Researcher: The target is transmembrane protein 14C from Sarcocystidae, possibly just one domain of it. The site consists of helical stretches and their adjoining loops, and the binder is an antibody Fv.

Target sequence: MGLHHLAASSAAVLLAGGTAAYLKANSLPSLVGSAGLASTFMASTYFFTQTDHIGGASLMATLGGVATAAVGYRRYMVAAKPTVPVTLIVMGVLNTAYYGYQTLQFKDNM

Starting binder: VH: QVQLVQSGAEVKKPGASVKVSCKAFGYTFEDDAIHWVRQAPGQGLEWVGWINPGDGGTRYAQKFQGRVTMTRDTSISTAYMELSRLRSDDTAVYYCARNADDFIFYFDSWGQGTMVTVSS VL: DIQMTQSPSSVSASVGDRVTIACQASQYIGDELNWYQQRPGKAPQLLIYAADNLESGVPSRFSGSGSGTDFTLTINSLQPEDFATYYCQQSFDYPFTFGGGTKLEIK

Predicted complex (target, then binder):
Amino acid sequence: MGLHHLAASSAAVLLAGGTAAYLKANSLPSLVGSAGLASTFMASTYFFTQTDHIGGASLMATLGGVATAAVGYRRYMVAAKPTVPVTLIVMGVLNTAYYGYQTLQFKDNM
Amino acid sequence: QVQLVQSGAEVKKPGASVKVSCKAFGYTFEDDAIHWVRQAPGQGLEWVGWINPGDGGTRYAQKFQGRVTMTRDTSISTAYMELSRLRSDDTAVYYCARNADDFIFYFDSWGQGTMVTVSS
Amino acid sequence: DIQMTQSPSSVSASVGDRVTIACQASQYIGDELNWYQQRPGKAPQLLIYAADNLESGVPSRFSGSGSGTDFTLTINSLQPEDFATYYCQQSFDYPFTFGGGTKLEIK
């Protein structure tokens, strides 16, 4: 099935990136922010794998995607380096598109 | 240990140009933006702009657009700020500062400052 | 441009006192507010970033608070080395702007 794989991968990337930013720049806000975004994808992954609420899990990942893209866009507007902001935007758009579609397919299974 | 070392004080006449250098130590120069901030005598701090040493991209405060040029030489880990058509109100200490965080902007390391005096 | 208003412009205090410095942004800046200390003749040094995060190596007597438009730097139990000028700085939008500074003097 693999419905949770994108959400789980997104959580892993966010935690790895936030940890790397913390280790490089001692930026606790970067670690906390990444963990916050990651938690939405971890919750989605939990509901995909441990419950029958596929529509709800898909909605959580959709909202996490929107939030991740919004954070990425805000950082892109002011960043000297585009790499991390662009990564967040791409990740957010992918989660939103994929899980937004899945939410519609499973709207009766929330 | 991160350190930014700036070039020495300059005295210039109105209409001239000045180029201040900022040599970076203790980190990978290309990874982090270098900002320039100035402080007129007895006054507060004013942001001038930044350079991304990785790709050479720059952003300047509108007030300085057209008069400031920021460059870098990655082979010697050095950033430069050149200010042209100097006037007496450009008299200030010019600082370079590093922003290491990719998400949040704050200046965690500062150079010692370069006094630029513009007088006739 | 986002204007940063600091108050007071100067304050006299004694060693051991608690001092509070305010900073107000002319628009919403979230938590994108930093505090710097500048001793006479020296470059500024970072104290607090993102409103309330203490920079490594900065004494715990310094703390920051606030969000949105109103921010506060608090120094508990002043030490002789704390007599300096303090600046807030927003990093929400270009150009990045600084407050006018607060000079902390020995009473």

How do they meet?

Modeller: Every structure and outcome here is predicted, and none comes from measurement. Numbering runs sequentially along each chain, without an antibody numbering scheme. The target presents four basic residues, K24, R74, R75 and K81, beside nonpolar ones such as P29, V78, A79 and A80. Heavy-chain D32 and D102 form salt bridges to the lysines, light-chain E32 pairs with the arginines, and several aromatic side chains pack around them.

Researcher: Take that as the parent sequence, to be replaced whenever a mutant improves on it. What is the effect of heavy-chain D31→N with light-chain F92→R on binding?

Modeller: Negative, by prediction. In the parent, heavy-chain D31 makes a backbone hydrogen bond to target K81, while light-chain F92 lies against target R74 and bonds to it through the backbone. The mutant has no reliable pose. Both mutations make the binder more positive, which plausibly suits this basic site poorly.

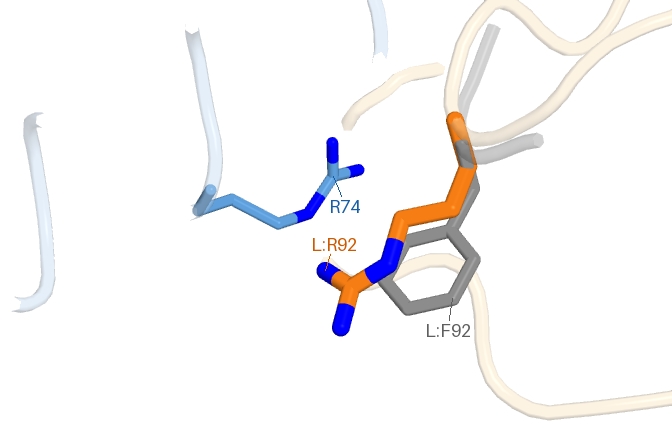
Light-chain F92→R beside target R74, with the old side chain gray, the new one orange and the target blue. The close-ups each come from a single predicted structure, whose polar contacts are dashed; a bond that most other predictions lack is treated as absent in the text.

Researcher: Do heavy-chain D32→R and D102→T weaken or strengthen the grip?

Modeller: They weaken the predicted grip. Heavy-chain D32 pairs with target K24 and K81, and heavy-chain D102 with K81. The new contacts are uncertain, but neither replacement can form those salt bridges, and arginine may repel the lysines.

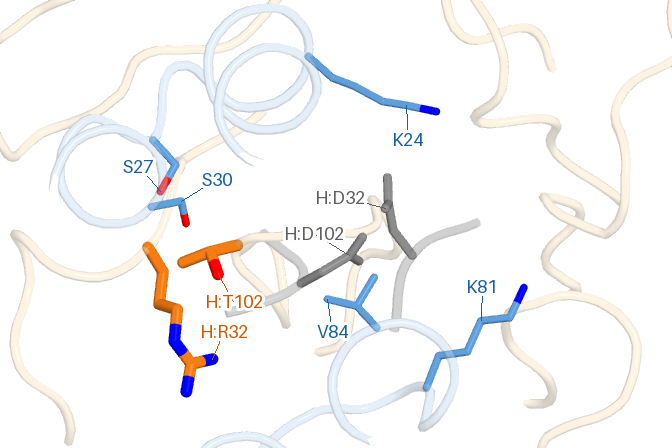
Heavy-chain D32→R and D102→T, with target K24, K81 and V84.

Researcher: Is the mutant with heavy-chain D32→I and I104→L a stronger or weaker binder than the parent sequence?

Modeller: A weaker one, as modelled, with no dependable placement. Isoleucine cannot replace the aspartate's salt bridges to target K24 and K81, while leucine reshapes the side chain resting on target P29. The lost charge seems the likelier cause, though the two mutations are not separated.

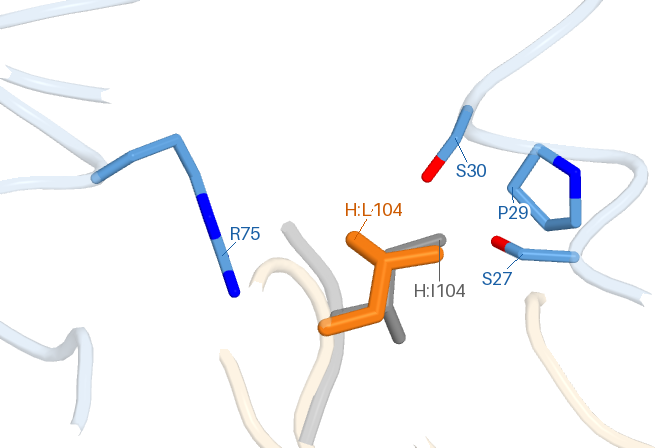
Heavy-chain I104→L, with target S27, P29, S30 and R75.

Researcher: Are heavy-chain D31→E and F103→Y likely to gain or lose affinity?

Modeller: They are predicted to gain affinity, and both enter the parent sequence. Heavy-chain E31 keeps the backbone hydrogen bond to target K81. Heavy-chain Y103 retains its backbone bond to target R75 and its packing against S30 and V84, but trades L88 for A21. Elsewhere, light-chain F96 meets target V78, and heavy-chain Y106 loses its bond to the backbone of target A25. Tyrosine may suit these partly polar surroundings, but neither mutation can take sole credit.

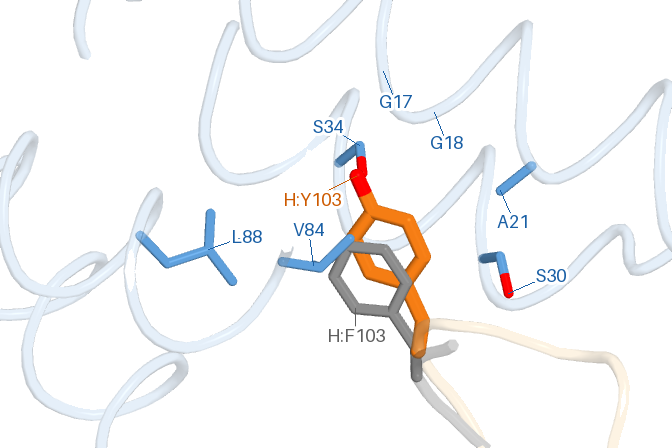
Heavy-chain F103→Y, with target A21, S30, S34, V84 and L88.

Researcher: Are heavy-chain F105→W and light-chain D93→W likely to make the binder stickier?

Modeller: No, it is expected to be less sticky. Heavy-chain F105 only grazes target V78 and A80, as light-chain D93 does target R74 and V78. Where the tryptophans settle is unclear, so crowding is only a possible explanation.

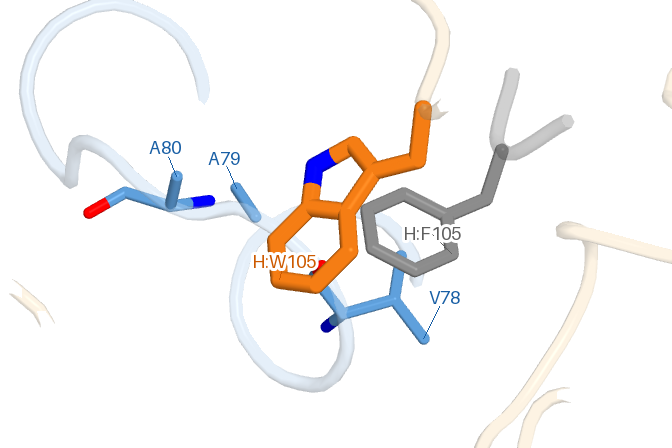
Heavy-chain F105→W, with target V78, A79 and A80.

Researcher: Do heavy-chain D32→Y and I104→N enhance affinity over the parent sequence?

Modeller: No, predicted affinity is greatly diminished. The mutations remove the acid pairing with target K24 and K81 and put a polar amide in place of the hydrocarbon against target P29. Both losses could matter, although there is no trustworthy pose to confirm it.

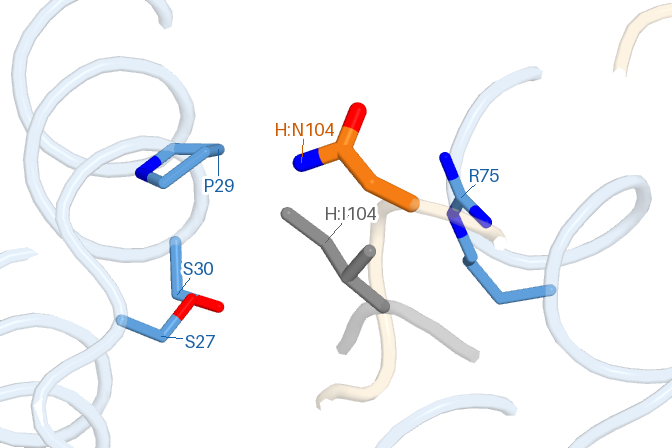
Heavy-chain I104→N, with target S27, P29, S30 and R75.

Researcher: What is the effect of heavy-chain D32→S with D102→E?

Modeller: Strongly negative, in the prediction. Both aspartates bridge to target K24 and K81 in the current parent. The mutant's arrangement is unresolved, but serine gives up one charge, and the longer glutamate apparently cannot compensate.

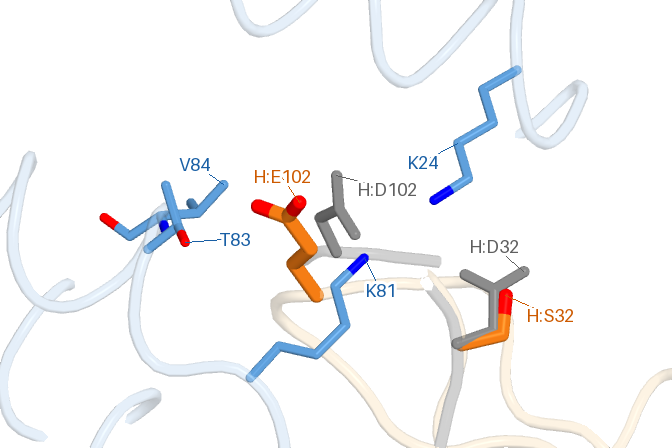
Heavy-chain D32→S and D102→E laid onto the earlier design's pose, with target K24, K81, T83 and V84.

Researcher: Do light-chain D93→G and Y94→T loosen or tighten the grip?

Modeller: They tighten the modelled grip, and both are carried forward. Glycine, like the aspartate, just brushes target R74 and V78. Threonine gives up tyrosine's packing on target V78 and its hydrogen bond to that backbone, leaving a faint contact. However, heavy-chain W50 gains packing against target A79, and heavy-chain R59 bonds to the backbone of target M77. The smaller light-chain residues may let the heavy chain settle more closely.

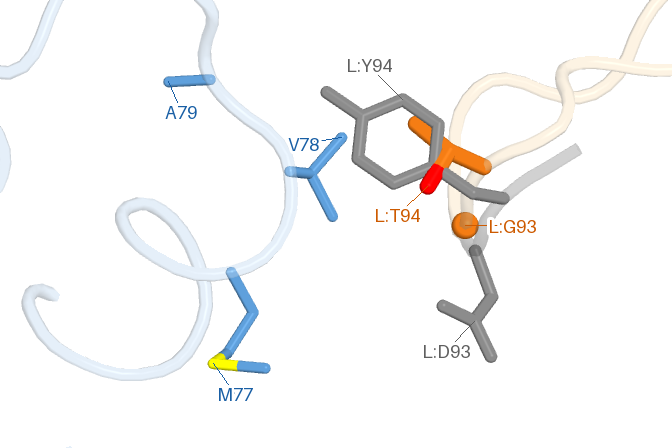
Light-chain D93→G and Y94→T, with target M77, V78 and A79.

Researcher: Which describes heavy-chain W50→V with I104→S, a stronger binder or a weaker one?

Modeller: Neither; it is predicted to bind about equally, so the parent sequence stays. Valine keeps tryptophan's contact with target A80 but loses A79. Serine only skims target S27, P29 and R75, where isoleucine packs against P29. Heavy-chain N52 exchanges its bond to the target A80 backbone for packing on K81. Neither large side chain appears essential here.

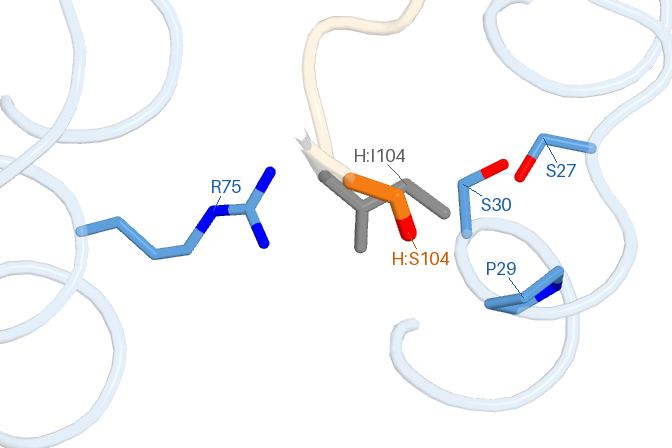
Heavy-chain I104→S, with target S27, P29, S30 and R75.

Researcher: Assess heavy-chain N52→D with D102→T: is affinity gained or lost?

Modeller: A large loss is predicted. In the parent, heavy-chain N52 hydrogen-bonds to the backbone of target A80, and heavy-chain D102 pairs with target K24 and K81. No clear pose emerges for the mutant. Net charge is unchanged, which suggests that the placement of an acid matters, or that asparagine's hydrogen-bond donor is missed.

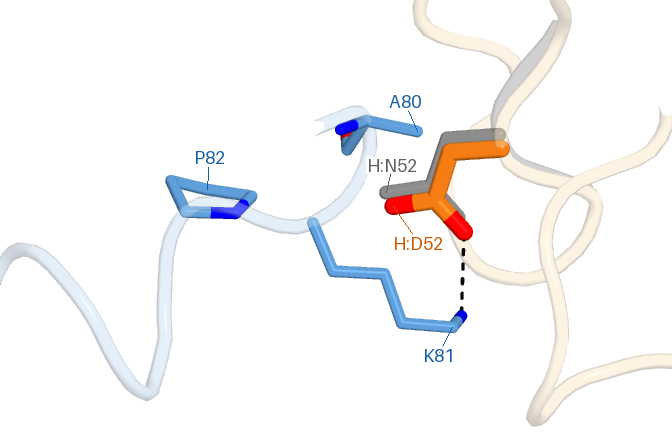
Heavy-chain N52→D, with target A80, K81 and P82.

Researcher: Would heavy-chain A33→Y and N52→I make it stickier?

Modeller: No, it is computed to be far less sticky. Heavy-chain A33 lightly touches target A80, whose backbone bonds to heavy-chain N52. Isoleucine's side chain cannot make that bond, and tyrosine may crowd the target loop, though the new geometry is uncertain.

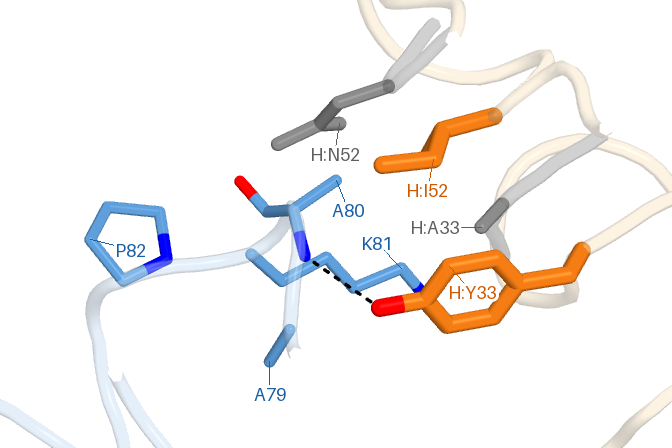
Heavy-chain A33→Y and N52→I, with target A79, A80, K81 and P82.

Researcher: Does the mutant with heavy-chain D32→E and W50→N show enhanced affinity?

Modeller: No, predicted affinity is comparable, and neither mutation is kept. Heavy-chain D32 reaches only target K24 in this parent, whereas glutamate reaches K81 too. Asparagine loses tryptophan's packing on target A79 and A80, barely reaching the latter. Heavy-chain R59 adds bonds to the backbone of target Y76 and A79, while heavy-chain N52 again swaps its A80 bond for K81 packing. Gains and losses may cancel.

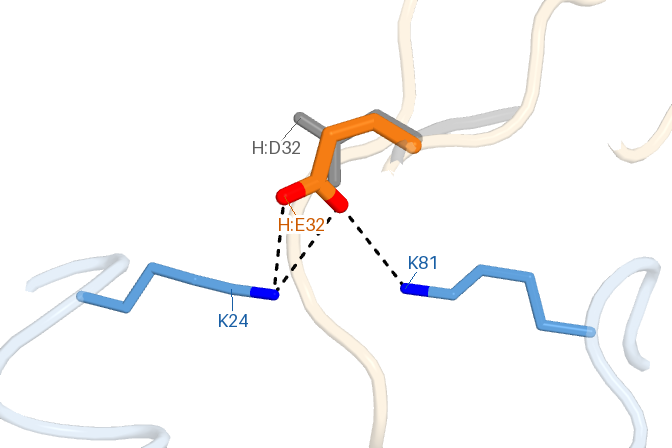
Heavy-chain D32→E, with target K24 and K81.

Researcher: How do heavy-chain I104→R and light-chain S91→E affect binding?

Modeller: Negatively, as predicted. Arginine replaces the packing on target P29 with glancing contacts to S27, P29 and S30. Light-chain S91 grazes target V78, but glutamate finds no steady target partner. Light-chain Y49 gains contact with target S27, apparently too little to offset the lost packing or the new charges.

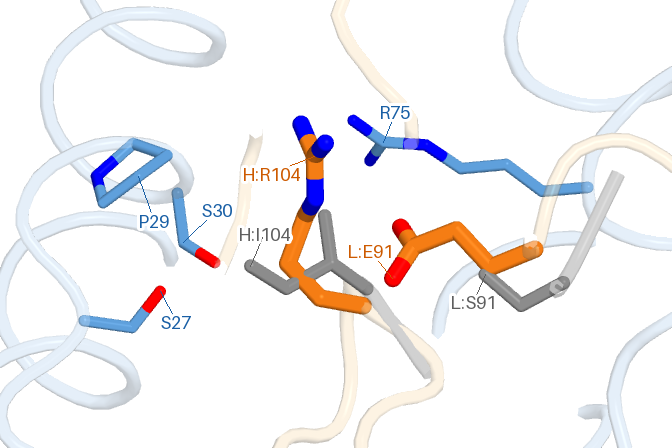
Heavy-chain I104→R and light-chain S91→E, with target S27, P29, S30 and R75.

Researcher: Do heavy-chain F105→D and light-chain T94→L weaken or strengthen the hold?

Modeller: They greatly strengthen the predicted hold, and both join the parent sequence. Heavy-chain F105 lies against target R75, V78 and A79, whereas aspartate forms a salt bridge with R75. Light-chain L94 packs against target V78, which threonine hardly reaches. Heavy-chain E31 adds a backbone bond to target K24, and heavy-chain D102 adds one to target R75 along with packing on K81. Heavy-chain R59 loses its bond to target M77. Matching an acid to arginine and a hydrocarbon to valine plausibly helps, though their shares are unknown.

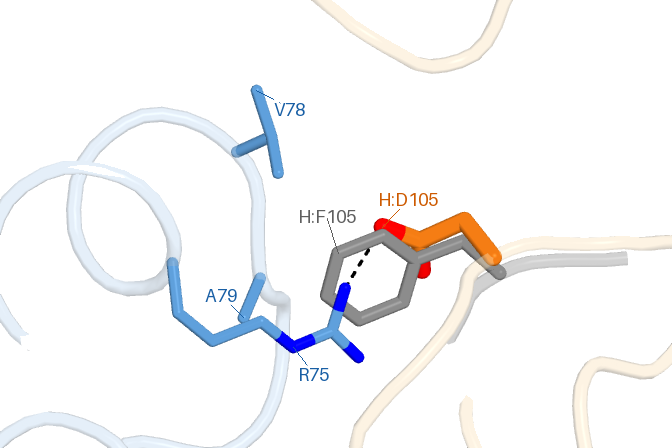
Heavy-chain F105→D, with target R75, V78 and A79.

Researcher: Do heavy-chain A33→R and light-chain N53→D give a stronger or weaker binder?

Modeller: A much weaker one is predicted, without a credible pose. Heavy-chain A33 sits at the edge of target A80, and light-chain N53 rests on target P29. Arginine may be too bulky, and aspartate may pay a price for shedding water beside proline.

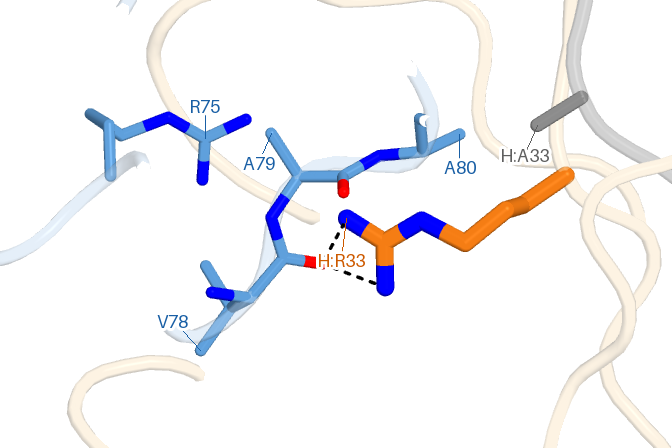
Heavy-chain A33→R, with target R75, V78, A79 and A80.

Researcher: Is affinity likely to rise or fall with heavy-chain A33→Q and D105→L?

Modeller: It is expected to fall sharply. Leucine cannot keep the salt bridge to target R75, and glutamine adds bulk beside target A80. The mutant cannot be placed reliably, and either mutation could be responsible.

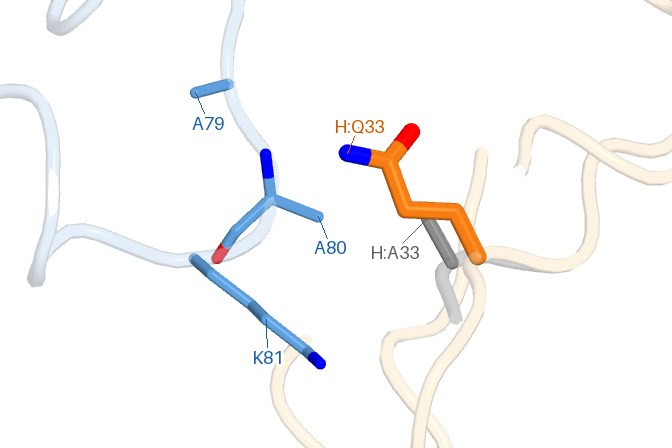
Heavy-chain A33→Q, with target A79, A80 and K81.

Researcher: Which design is best overall?

Modeller: The one carrying heavy-chain D31→E, F103→Y and F105→D with light-chain D93→G and Y94→L. It is predicted to bind far better than the start, and its interface is modelled with confidence.

Final binder: VH: QVQLVQSGAEVKKPGASVKVSCKAFGYTFEEDAIHWVRQAPGQGLEWVGWINPGDGGTRYAQKFQGRVTMTRDTSISTAYMELSRLRSDDTAVYYCARNADDYIDYFDSWGQGTMVTVSS VL: DIQMTQSPSSVSASVGDRVTIACQASQYIGDELNWYQQRPGKAPQLLIYAADNLESGVPSRFSGSGSGTDFTLTINSLQPEDFATYYCQQSFGLPFTFGGGTKLEIK

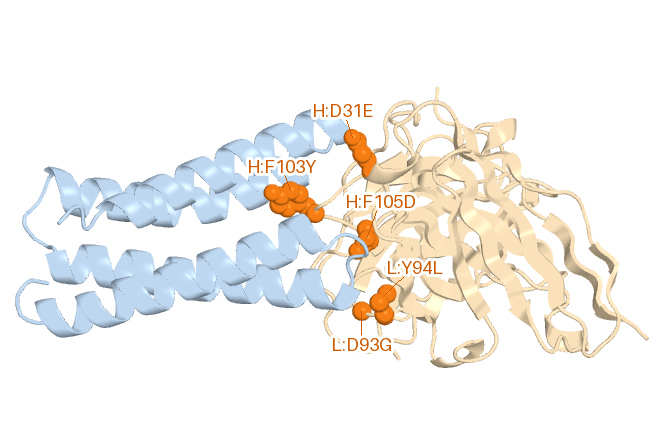
The whole final complex, with the target pale blue, the binder pale orange and side chains that differ from the start as orange spheres.

Researcher: What does this target want from a binder?

Modeller: The predictions favor acids placed against its basic residues: heavy-chain D32 at target K24, heavy-chain D102 at K24 and K81, and heavy-chain D105 at R75. Glutamate appears acceptable at heavy-chain position 32. Hydrogen bonds support these pairs, from the heavy-chain E31 backbone to both target lysines, heavy-chain D101 to target S27 and S30, and heavy-chain N52 to the target A80 backbone.

They also favor packing beside the charges. Heavy-chain Y103 lies against target A21, S30 and V84 and hydrogen-bonds to S34. Nonpolar light-chain L94 and F96 cover target V78, and light-chain F92 rests against target R74. Heavy-chain W50 and I104 add packing but can accept some smaller replacements.

The predictions argue against removing the acid at heavy-chain 32, 102 or 105, enlarging heavy-chain A33, replacing heavy-chain N52, or adding arginine near this basic site. Each of those warnings is an inference from paired mutations.